The binder covers a stretch of helix, the loop that follows it and part of a second helix, a surface where leucines sit among threonines and acidic side chains. The target is a BadF/BadG/BcrA/BcrD ATPase family protein from Nonomuraea, possibly just one domain of it, and the binder is a nanobody. All structures and binding outcomes here are computed, and none is measured.

Target: MRLVLGVDAGGTSSRAALFTVEGSLVRRGHAGGANPGALGLEAAAANLTTAVLEALDGISLSQVSGVVAGLAGNPALCAALTDRVFRDILPVRRERGRDVLPGISVST

Starting nanobody: DVQLQASGGGSVQAGGSLRLSCVASQNILDFFIMGWYRQVPGSQRERVALIHGEIAVYAGSVEGRFTISRDNAKNSIYLQMNNLKPEDSAVYYCRATGEDNYWGQGTQVTVSS

Co-folded model of the target and the binder:
């Protein structure tokens, strides 16, 4: 089964939702705001990570084929936030002939 | 192949404490979402706590009473369970979520009134 993680993070809340590629909801997560300009990178990352961990609970991470993120704030800070949150969660490695890392698409 | 060994279950009276341990056979704590789950007969396993890095997430029913922690040097996670209640009685399982999912063997926790 192939899955896509959608993330919506603003000044007051973060939401994560995991969907099948057919559009069926599998699981959600939520936490406080994750605008890195307003909260600082560390606090924003902690909140977004909380939402993401809730959404990925019990999921084989090799099934996650992509991440689509809508993040509030400065594009460079949002890129830093995305890296801080996902680098260690989705490092399921693409090796020659093995799993491919999910692409991350960020919209600000 | 990751193997998880859970231990520390037992019987305790209400208000008591227990500490569960789960040891992984490999250095995986930085790459897997680790967690504790519990199951009573006739129900699905339910999430109790998750940890990745320094971020922990708890089920509402245990927040403030249970603490998940990790010791990366020992490839271990722990669940400190305080102020235990009869409804906490269940088989507790540790889990590693990553490229694949791995479960430990269950450890029984029984809380008597």
């Amino acid at each position: 089964m192939r899955l896509v993680l959608g993330v919506d993070a603003g000044g007051t809340s973060s939401r994560a939702a995991l969907f099948t590629v057919e559009g069926s909801l599998v699981r959600r997560g939520h936490a406080g705001g994750a605008n890195p300009g307003a909260l600082g990178l560390e606090a924003a990352a902690a909140n977004l990570t909380t939402a993401v961990l809730e959404a990925l609970d019990g999921i084989s991470l090799s099934q996650v084929s992509g991440v689509v993120a809508g993040l509030a704030g400065n594009p460079a800070l949002c890129a830093a936030l995305t890296d801080r949150v996902f680098r260690d969660i989705l490092p399921v490695r693409r090796e020659r002939g093995r799993d491919v890392l999910p692409g991350i698409s960020v919209s600000t | 192949d990751v193997q998880l060994q859970a231990s520390g279950g037992g019987s305790v009276q209400a208000g008591g404490s227990l500490r569960l341990s789960c040891v992984a056979s490999q250095n995986i704590l930085d790459f897997f979402i680790m967690g504790w789950y519990r199951q009573v007969p006739g129900s699905q396993r339910e999430r109790v706590a998750l940890i990745h890095g320094e971020i922990a997430v708890y089920a509402g029913s245990v927040e403030g009473r249970f603490t998940i922690s990790r010791d990366n040097a020992k490839n271990s996670i722990y669940l400190q369970m305080n102020n235990l209640k009869p409804e906490d009685s269940a088989v507790y399982y540790c889990r590693a979520t990553g490229e694949d999912n791995y479960w430990g063997q269950g450890t029984q926790v029984t809380v008597s009134s």

Numbering is sequential along each chain, with no antibody scheme. Edits are always to the binder. Each trial is compared with the reference, the best design so far, initially the starting nanobody.

## Trial 1

I33→M/T97→V changes a CDR1 residue resting on target L53 and a CDR3 residue against target L61. The binder likely ranks far below the reference. No reliable pose emerges, so neither edit can be singled out.

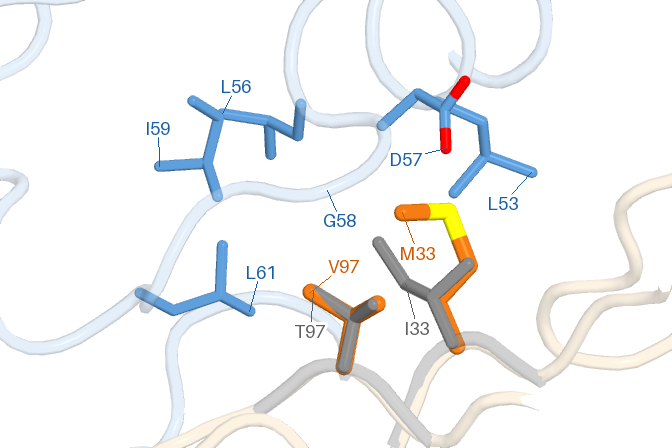
I33→M/T97→V on the reference pose near target L53 and L61, with old side chains gray, new ones orange and target residues blue. Here and below, any dashes link polar atoms that lie close in one sampled model; the text counts only contacts that most of the models share.

## Trial 2

In D30→N/I55→V/N101→R, I55 of CDR2 lies against target A46 and T49, while D30 grazes target D88 and N101 skims the target's G58–S60 loop. In silico, this looks like a downgrade. The placement becomes uncertain, leaving no contacts to explain why.

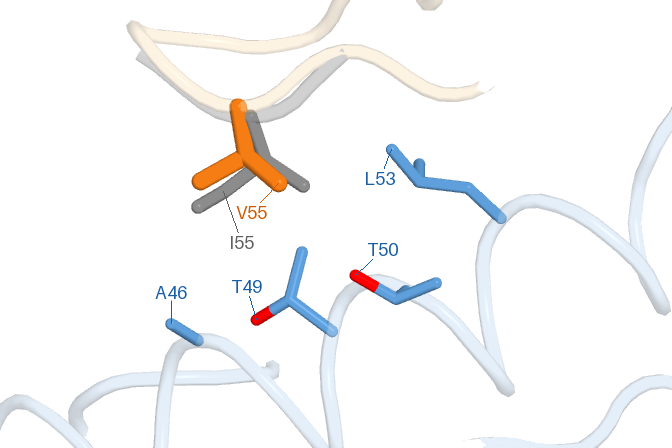
I55→V on the reference pose, with target A46 and T49.

## Trial 3

G53→K/I55→S/Y58→L replaces the same isoleucine and two CDR2 residues with no steady target contact. The predicted effect on binding is about nil, and the reference stays. K53 forms a salt bridge with target D88, while S55 keeps T49 but loses A46. A gain and a loss may cancel.

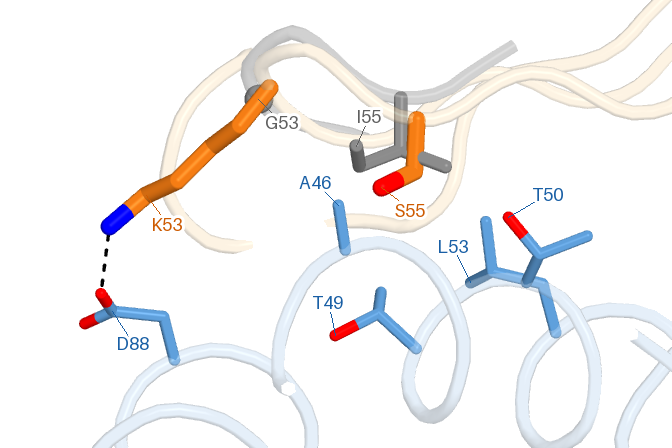
I55→S/G53→K, with target T49 and D88.

## Trial 4

F31→W/T97→D alters a residue brushing target D88 and the threonine against target L61. The variant is expected to rank far below the reference. Its pose is unresolved, though a charge beside leucine is plausibly costly.

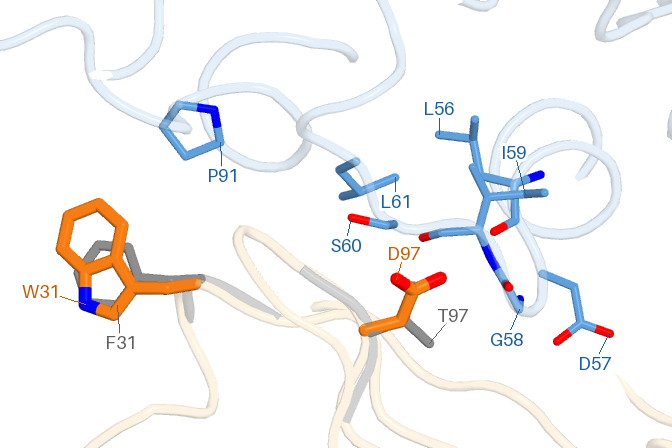
T97→D/F31→W on the reference pose, with target L61 and P91.

## Trial 5

E99→K/N101→H edits CDR3, where E99 makes backbone hydrogen bonds with target S60 and S62, and N101 skims the same loop. Computationally, this is a downgrade. With no dependable pose, the charge reversal is only a suspect.

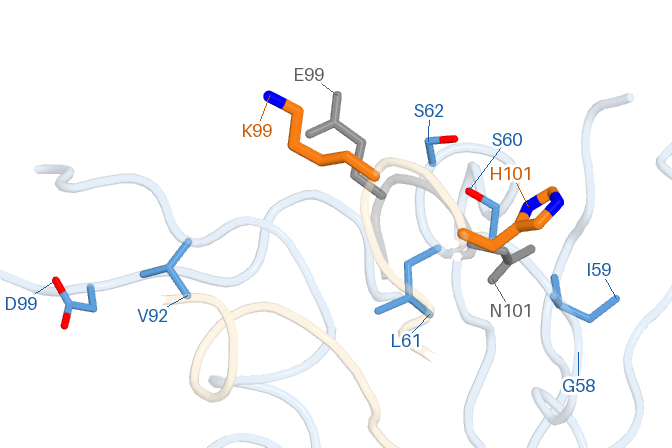
E99→K/N101→H, with target S60 and S62.

## Trial 6

I55→F/T97→V/E99→W changes the contacts with target A46 and T49, L61, and S60 and S62, respectively. The predicted effect is strongly unfavorable, and no pose is convincing. Every variant replacing T97 fares very poorly, but none changes it alone.

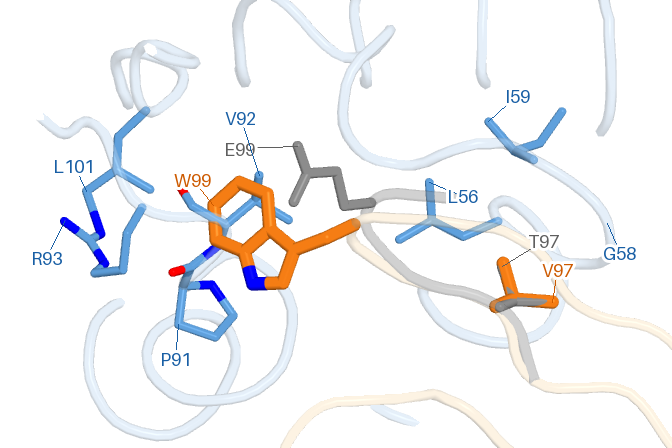
E99→W/T97→V on the reference pose, with target I59 and V92.

## Trial 7

In I33→M/G53→K/V57→A, I33 rests on target L53, G53 has no steady partner, and V57 lies across target T50, L53 and E54. The binder likely ranks far above the reference and takes its place.

The pose shifts. M33 reaches target L56 and L61, K53 leans on D88, and A57 keeps T50 and L53. Binder R47 now meets target E54, H52 meets L61, and the backbone of binder E54 bonds to D88, while some contacts with target A46, G58 and I89 go. I33→M and G53→K each appeared earlier without a net gain, so the smaller A57, or the combination, may allow this seating.

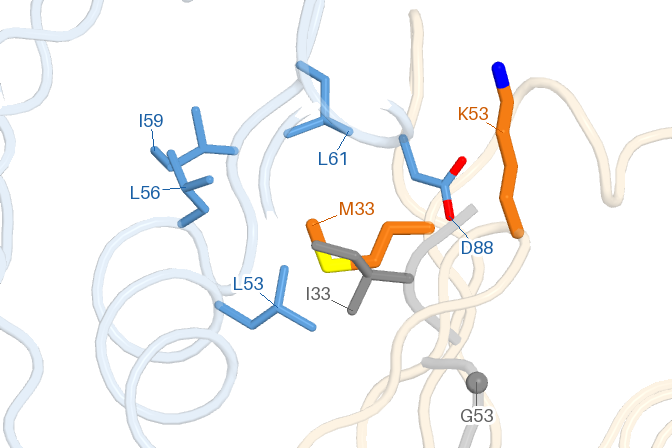
I33→M/G53→K, with target L56, L61 and D88.

## Trial 8

L50→V/I55→Y changes CDR2, where L50 lies against target L53 and D57, and I55 now touches T49, L53, D88 and I89. In silico, it looks like a step down. In a different pose, V50 makes only glancing contacts and Y55 sits on target L53, E54 and D57. Lost reach at 50 or added bulk at 55 could be responsible.

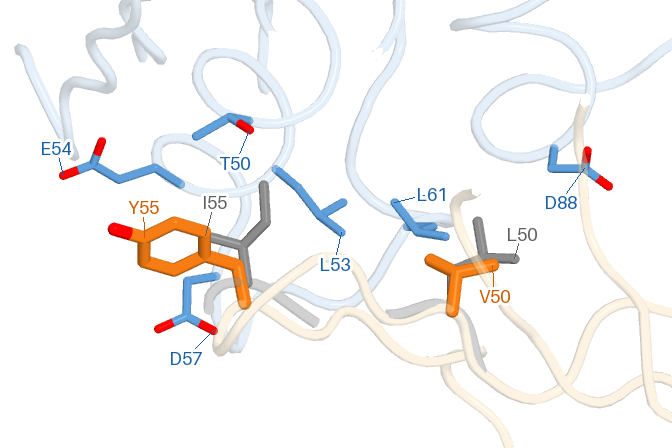
I55→Y/L50→V with the old binder overlaid on the new pose, near target L53 and D57.

## Trial 9

R95→E/G98→M edits two CDR3 residues: R95 forms a salt bridge with target D57, and the G98 backbone bonds to target S60. The computed effect is strongly unfavorable. No pose can be trusted, but placing an acid opposite D57 would probably turn attraction into repulsion.

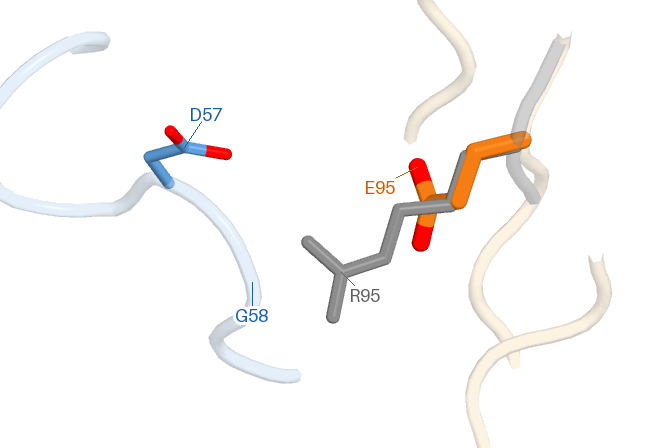
R95→E on the reference pose, with target D57 and G58.

## Trial 10

A56→N/E99→S changes light contacts, A56 with target T49 and L53, and E99 with S60 and S62. The binder likely falls far below the reference. It docks differently, with S99 at target E42 and R84, and N56 grazing L56 through G58. The old contacts do not explain so large a change.

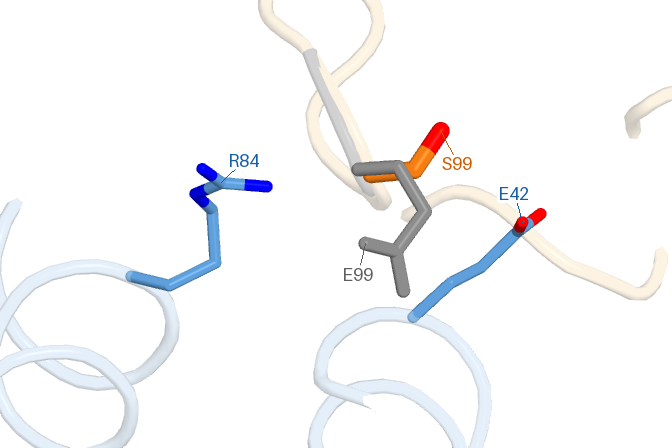
E99→S with the old binder overlaid on the new pose, near target E42 and R84.

## Trial 11

L50→G/I55→K/R95→F removes the leucine on target L53 and D57, the isoleucine between the target's helices, and the salt bridge to D57. Modelling shows a large downgrade, without a settled pose. Losing both packing and charge pairing may be too much.

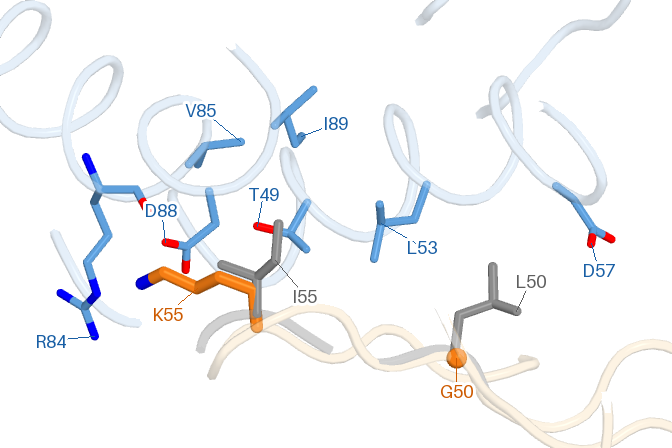
I55→K/L50→G on the reference pose, with target L53, D57 and D88.

## Trial 12

M33→I/I55→T/A57→V restores two starting residues and changes I55. Beforehand, M33 touches target L56 and L61, I55 spans both helices, and A57 meets T50 and L53. The predicted effect is strongly unfavorable.

The pose shifts: I33 returns to target L53, V57 regains E54, and T55 touches only the first helix. Binder R47 swaps target E54 for D57, and H52 leaves L61. This resembles the starting arrangement, suggesting that K53 alone cannot hold the newer one.

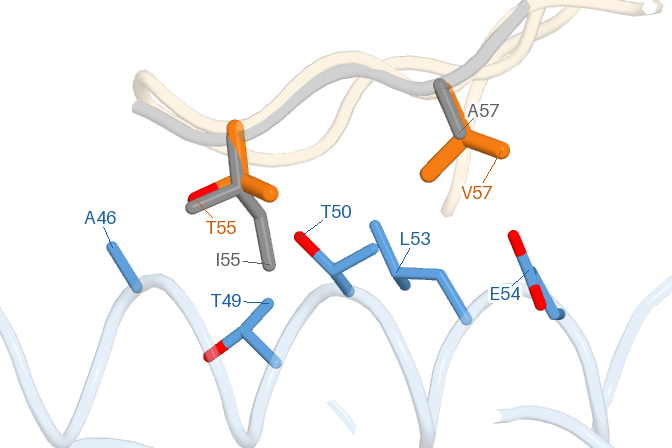
I55→T/A57→V with the old binder overlaid on the new pose, near target T50, L53 and E54.

## Trial 13

I55→S/A56→K replaces the isoleucine against target T49, L53, D88 and I89, and an alanine grazing T49 and L53. The binder likely ranks above the reference and becomes the new one.

S55 hydrogen-bonds to target D88 through both backbone and side chain, while K56 remains marginal. The serine is the likelier contributor, though it is not isolated. It made no such bonds in trial 3, so its value probably depends on the shifted pose.

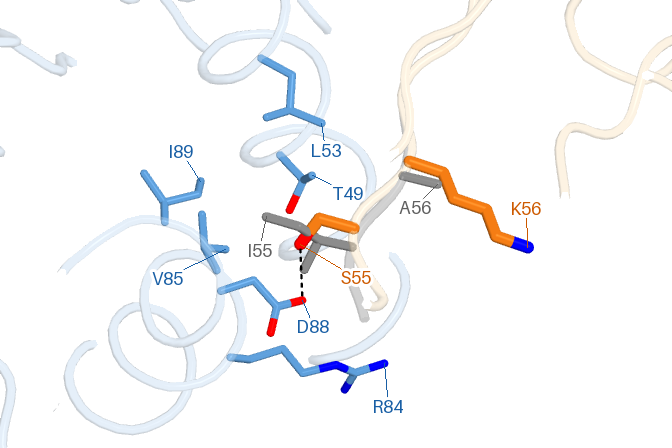
I55→S/A56→K, with target T49, L53 and D88.

## Trial 14

S55→T/K56→A/A57→V changes the serine bonded to target D88, the marginal lysine, and the alanine on target T50 and L53. In silico, this is a large downgrade.

T55 rests on target T49 and L53 without the D88 bonds, and A56 has no steady contact. V57 again touches target E54 as binder R47 loses its salt bridge there. Valine may crowd out the arginine, although T55 accompanies it both here and in trial 12.

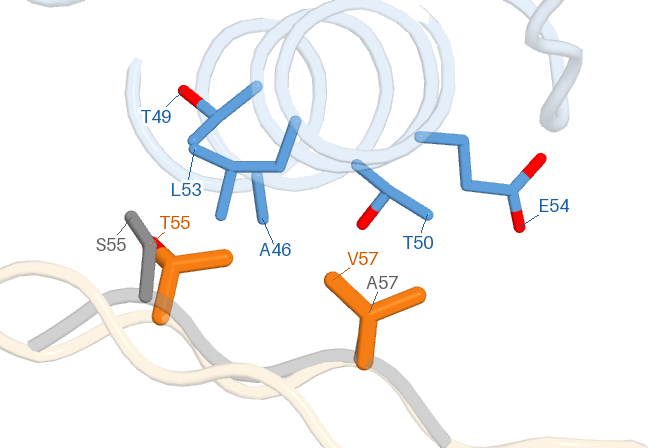
S55→T/A57→V with the old binder overlaid on the new pose, near target T49, L53 and E54.

## Trial 15

S55→R/G98→P replaces the hydrogen-bond partners of target D88 and S60. The predicted effect is strongly unfavorable.

R55 gains a salt bridge to D88 and reaches target R84, but the D88 bond from binder E54 disappears. P98 touches S60 without bonding, as expected for a residue lacking a backbone NH. M33 also leaves target L61, and binder R47 nears the like-charged target R27. The new salt bridge apparently cannot repay these costs.

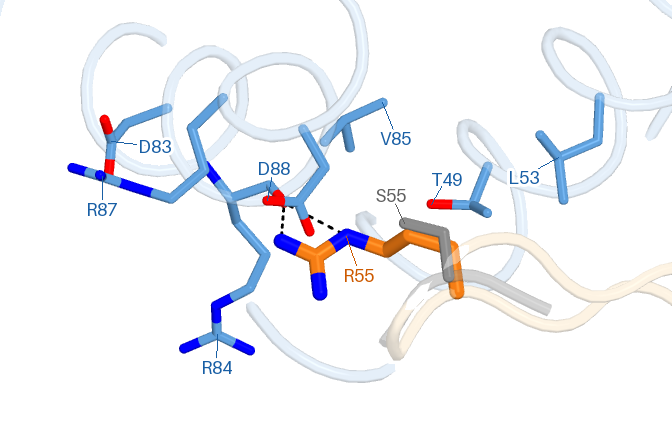
S55→R, with target R84 and D88.

## Trial 16

G98→N/N101→L alters the glycine bonded to target S60 and an asparagine brushing target G58. The binder likely ranks below the reference. N98 keeps the bond, L101 settles on G58, and E99 bonds to target S60 and S62, while T97 loses I59. The contacts do not clearly explain the decline, though CDR3 may need glycine's flexibility.

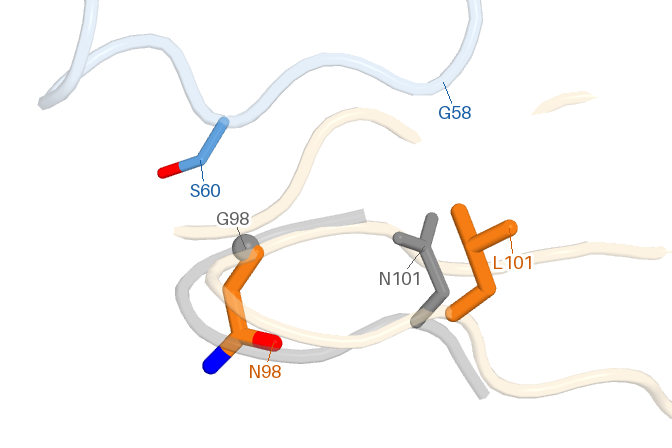
G98→N/N101→L, with target G58 and S60.

## Trial 17

L50→T/K53→Q changes the leucine on target L53 and D57 and the lysine on target D88. Computationally, it is a large step down. T50 hardly reaches L53, and Q53 still touches D88 but without a positive charge. Lost packing fits the other variants that shorten L50, though the lost charge may also matter.

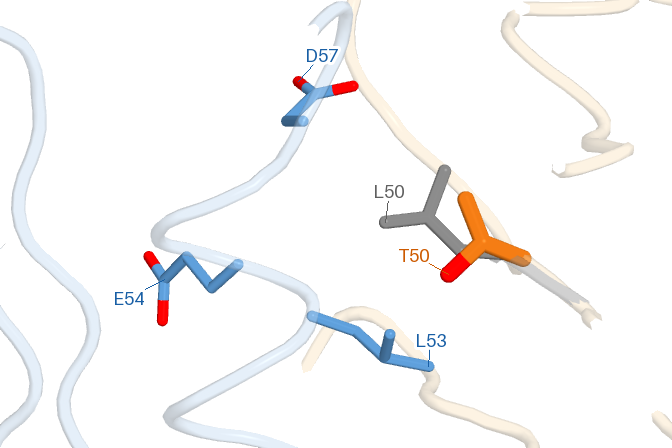
L50→T, with target L53 and D57.

## Trial 18

S55→Q/K56→H/N101→T replaces the serine bonded to target D88, a lysine grazing T49, T50 and L53, and the asparagine near G58. The predicted effect is unfavorable. Q55 bonds to target T49 and the R84 backbone, and touches V85 and D88. H56 stays marginal, and T101 has no steady contact. These new bonds seem a poor exchange for serine's hold on D88.

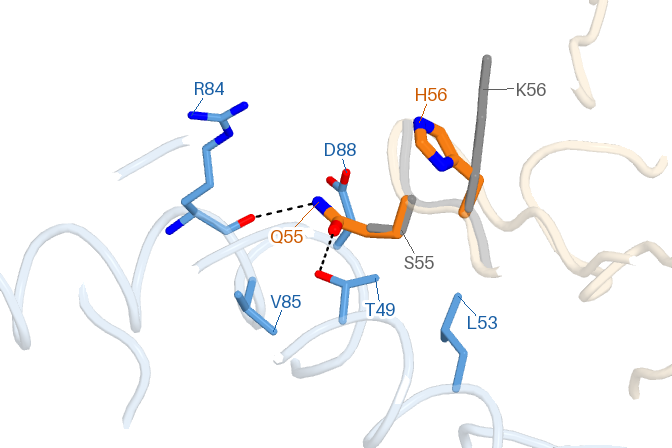
S55→Q/K56→H, with target T49, R84 and D88.

## The design and its target

The best design comes from trial 13 and carries I33→M/G53→K/I55→S/A56→K/V57→A. It is predicted to bind far better than the start, with a confidently modelled interface.

Final nanobody: DVQLQASGGGSVQAGGSLRLSCVASQNILDFFMMGWYRQVPGSQRERVALIHKESKAYAGSVEGRFTISRDNAKNSIYLQMNNLKPEDSAVYYCRATGEDNYWGQGTQVTVSS

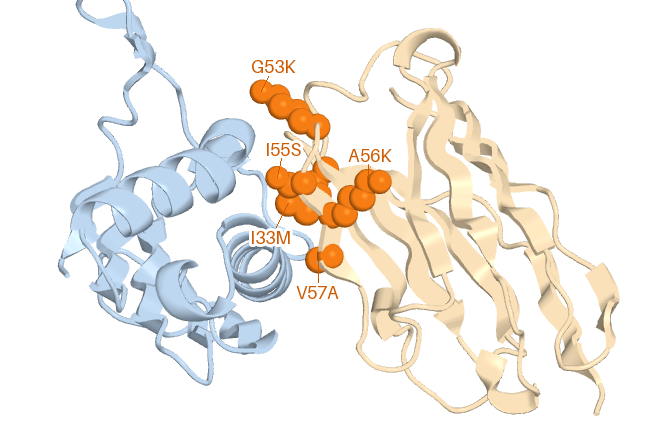
The whole final complex, target pale blue and binder pale orange, with side chains changed from the start as orange spheres.

The predictions favor a binder that engages this target's acidic residues around a hydrophobic patch. Target D88 takes hydrogen bonds from a small serine at binder 55 and the neighboring CDR2 backbone, with K53 alongside. Target D57 pairs with R95 and framework Y37, and target E54 with R47. Between them, target L53 suits a full-length leucine at binder 50 and a small alanine at 57, while target L61 meets M33 and H52. Binder T97 and G98 follow the target's G58–S60 loop.

The predictions argue against shortening L50, enlarging S55 or A57, removing the positive charge at 95, and replacing T97 or G98. Because every trial combines edits, these preferences are inferences, best supported in the final pose.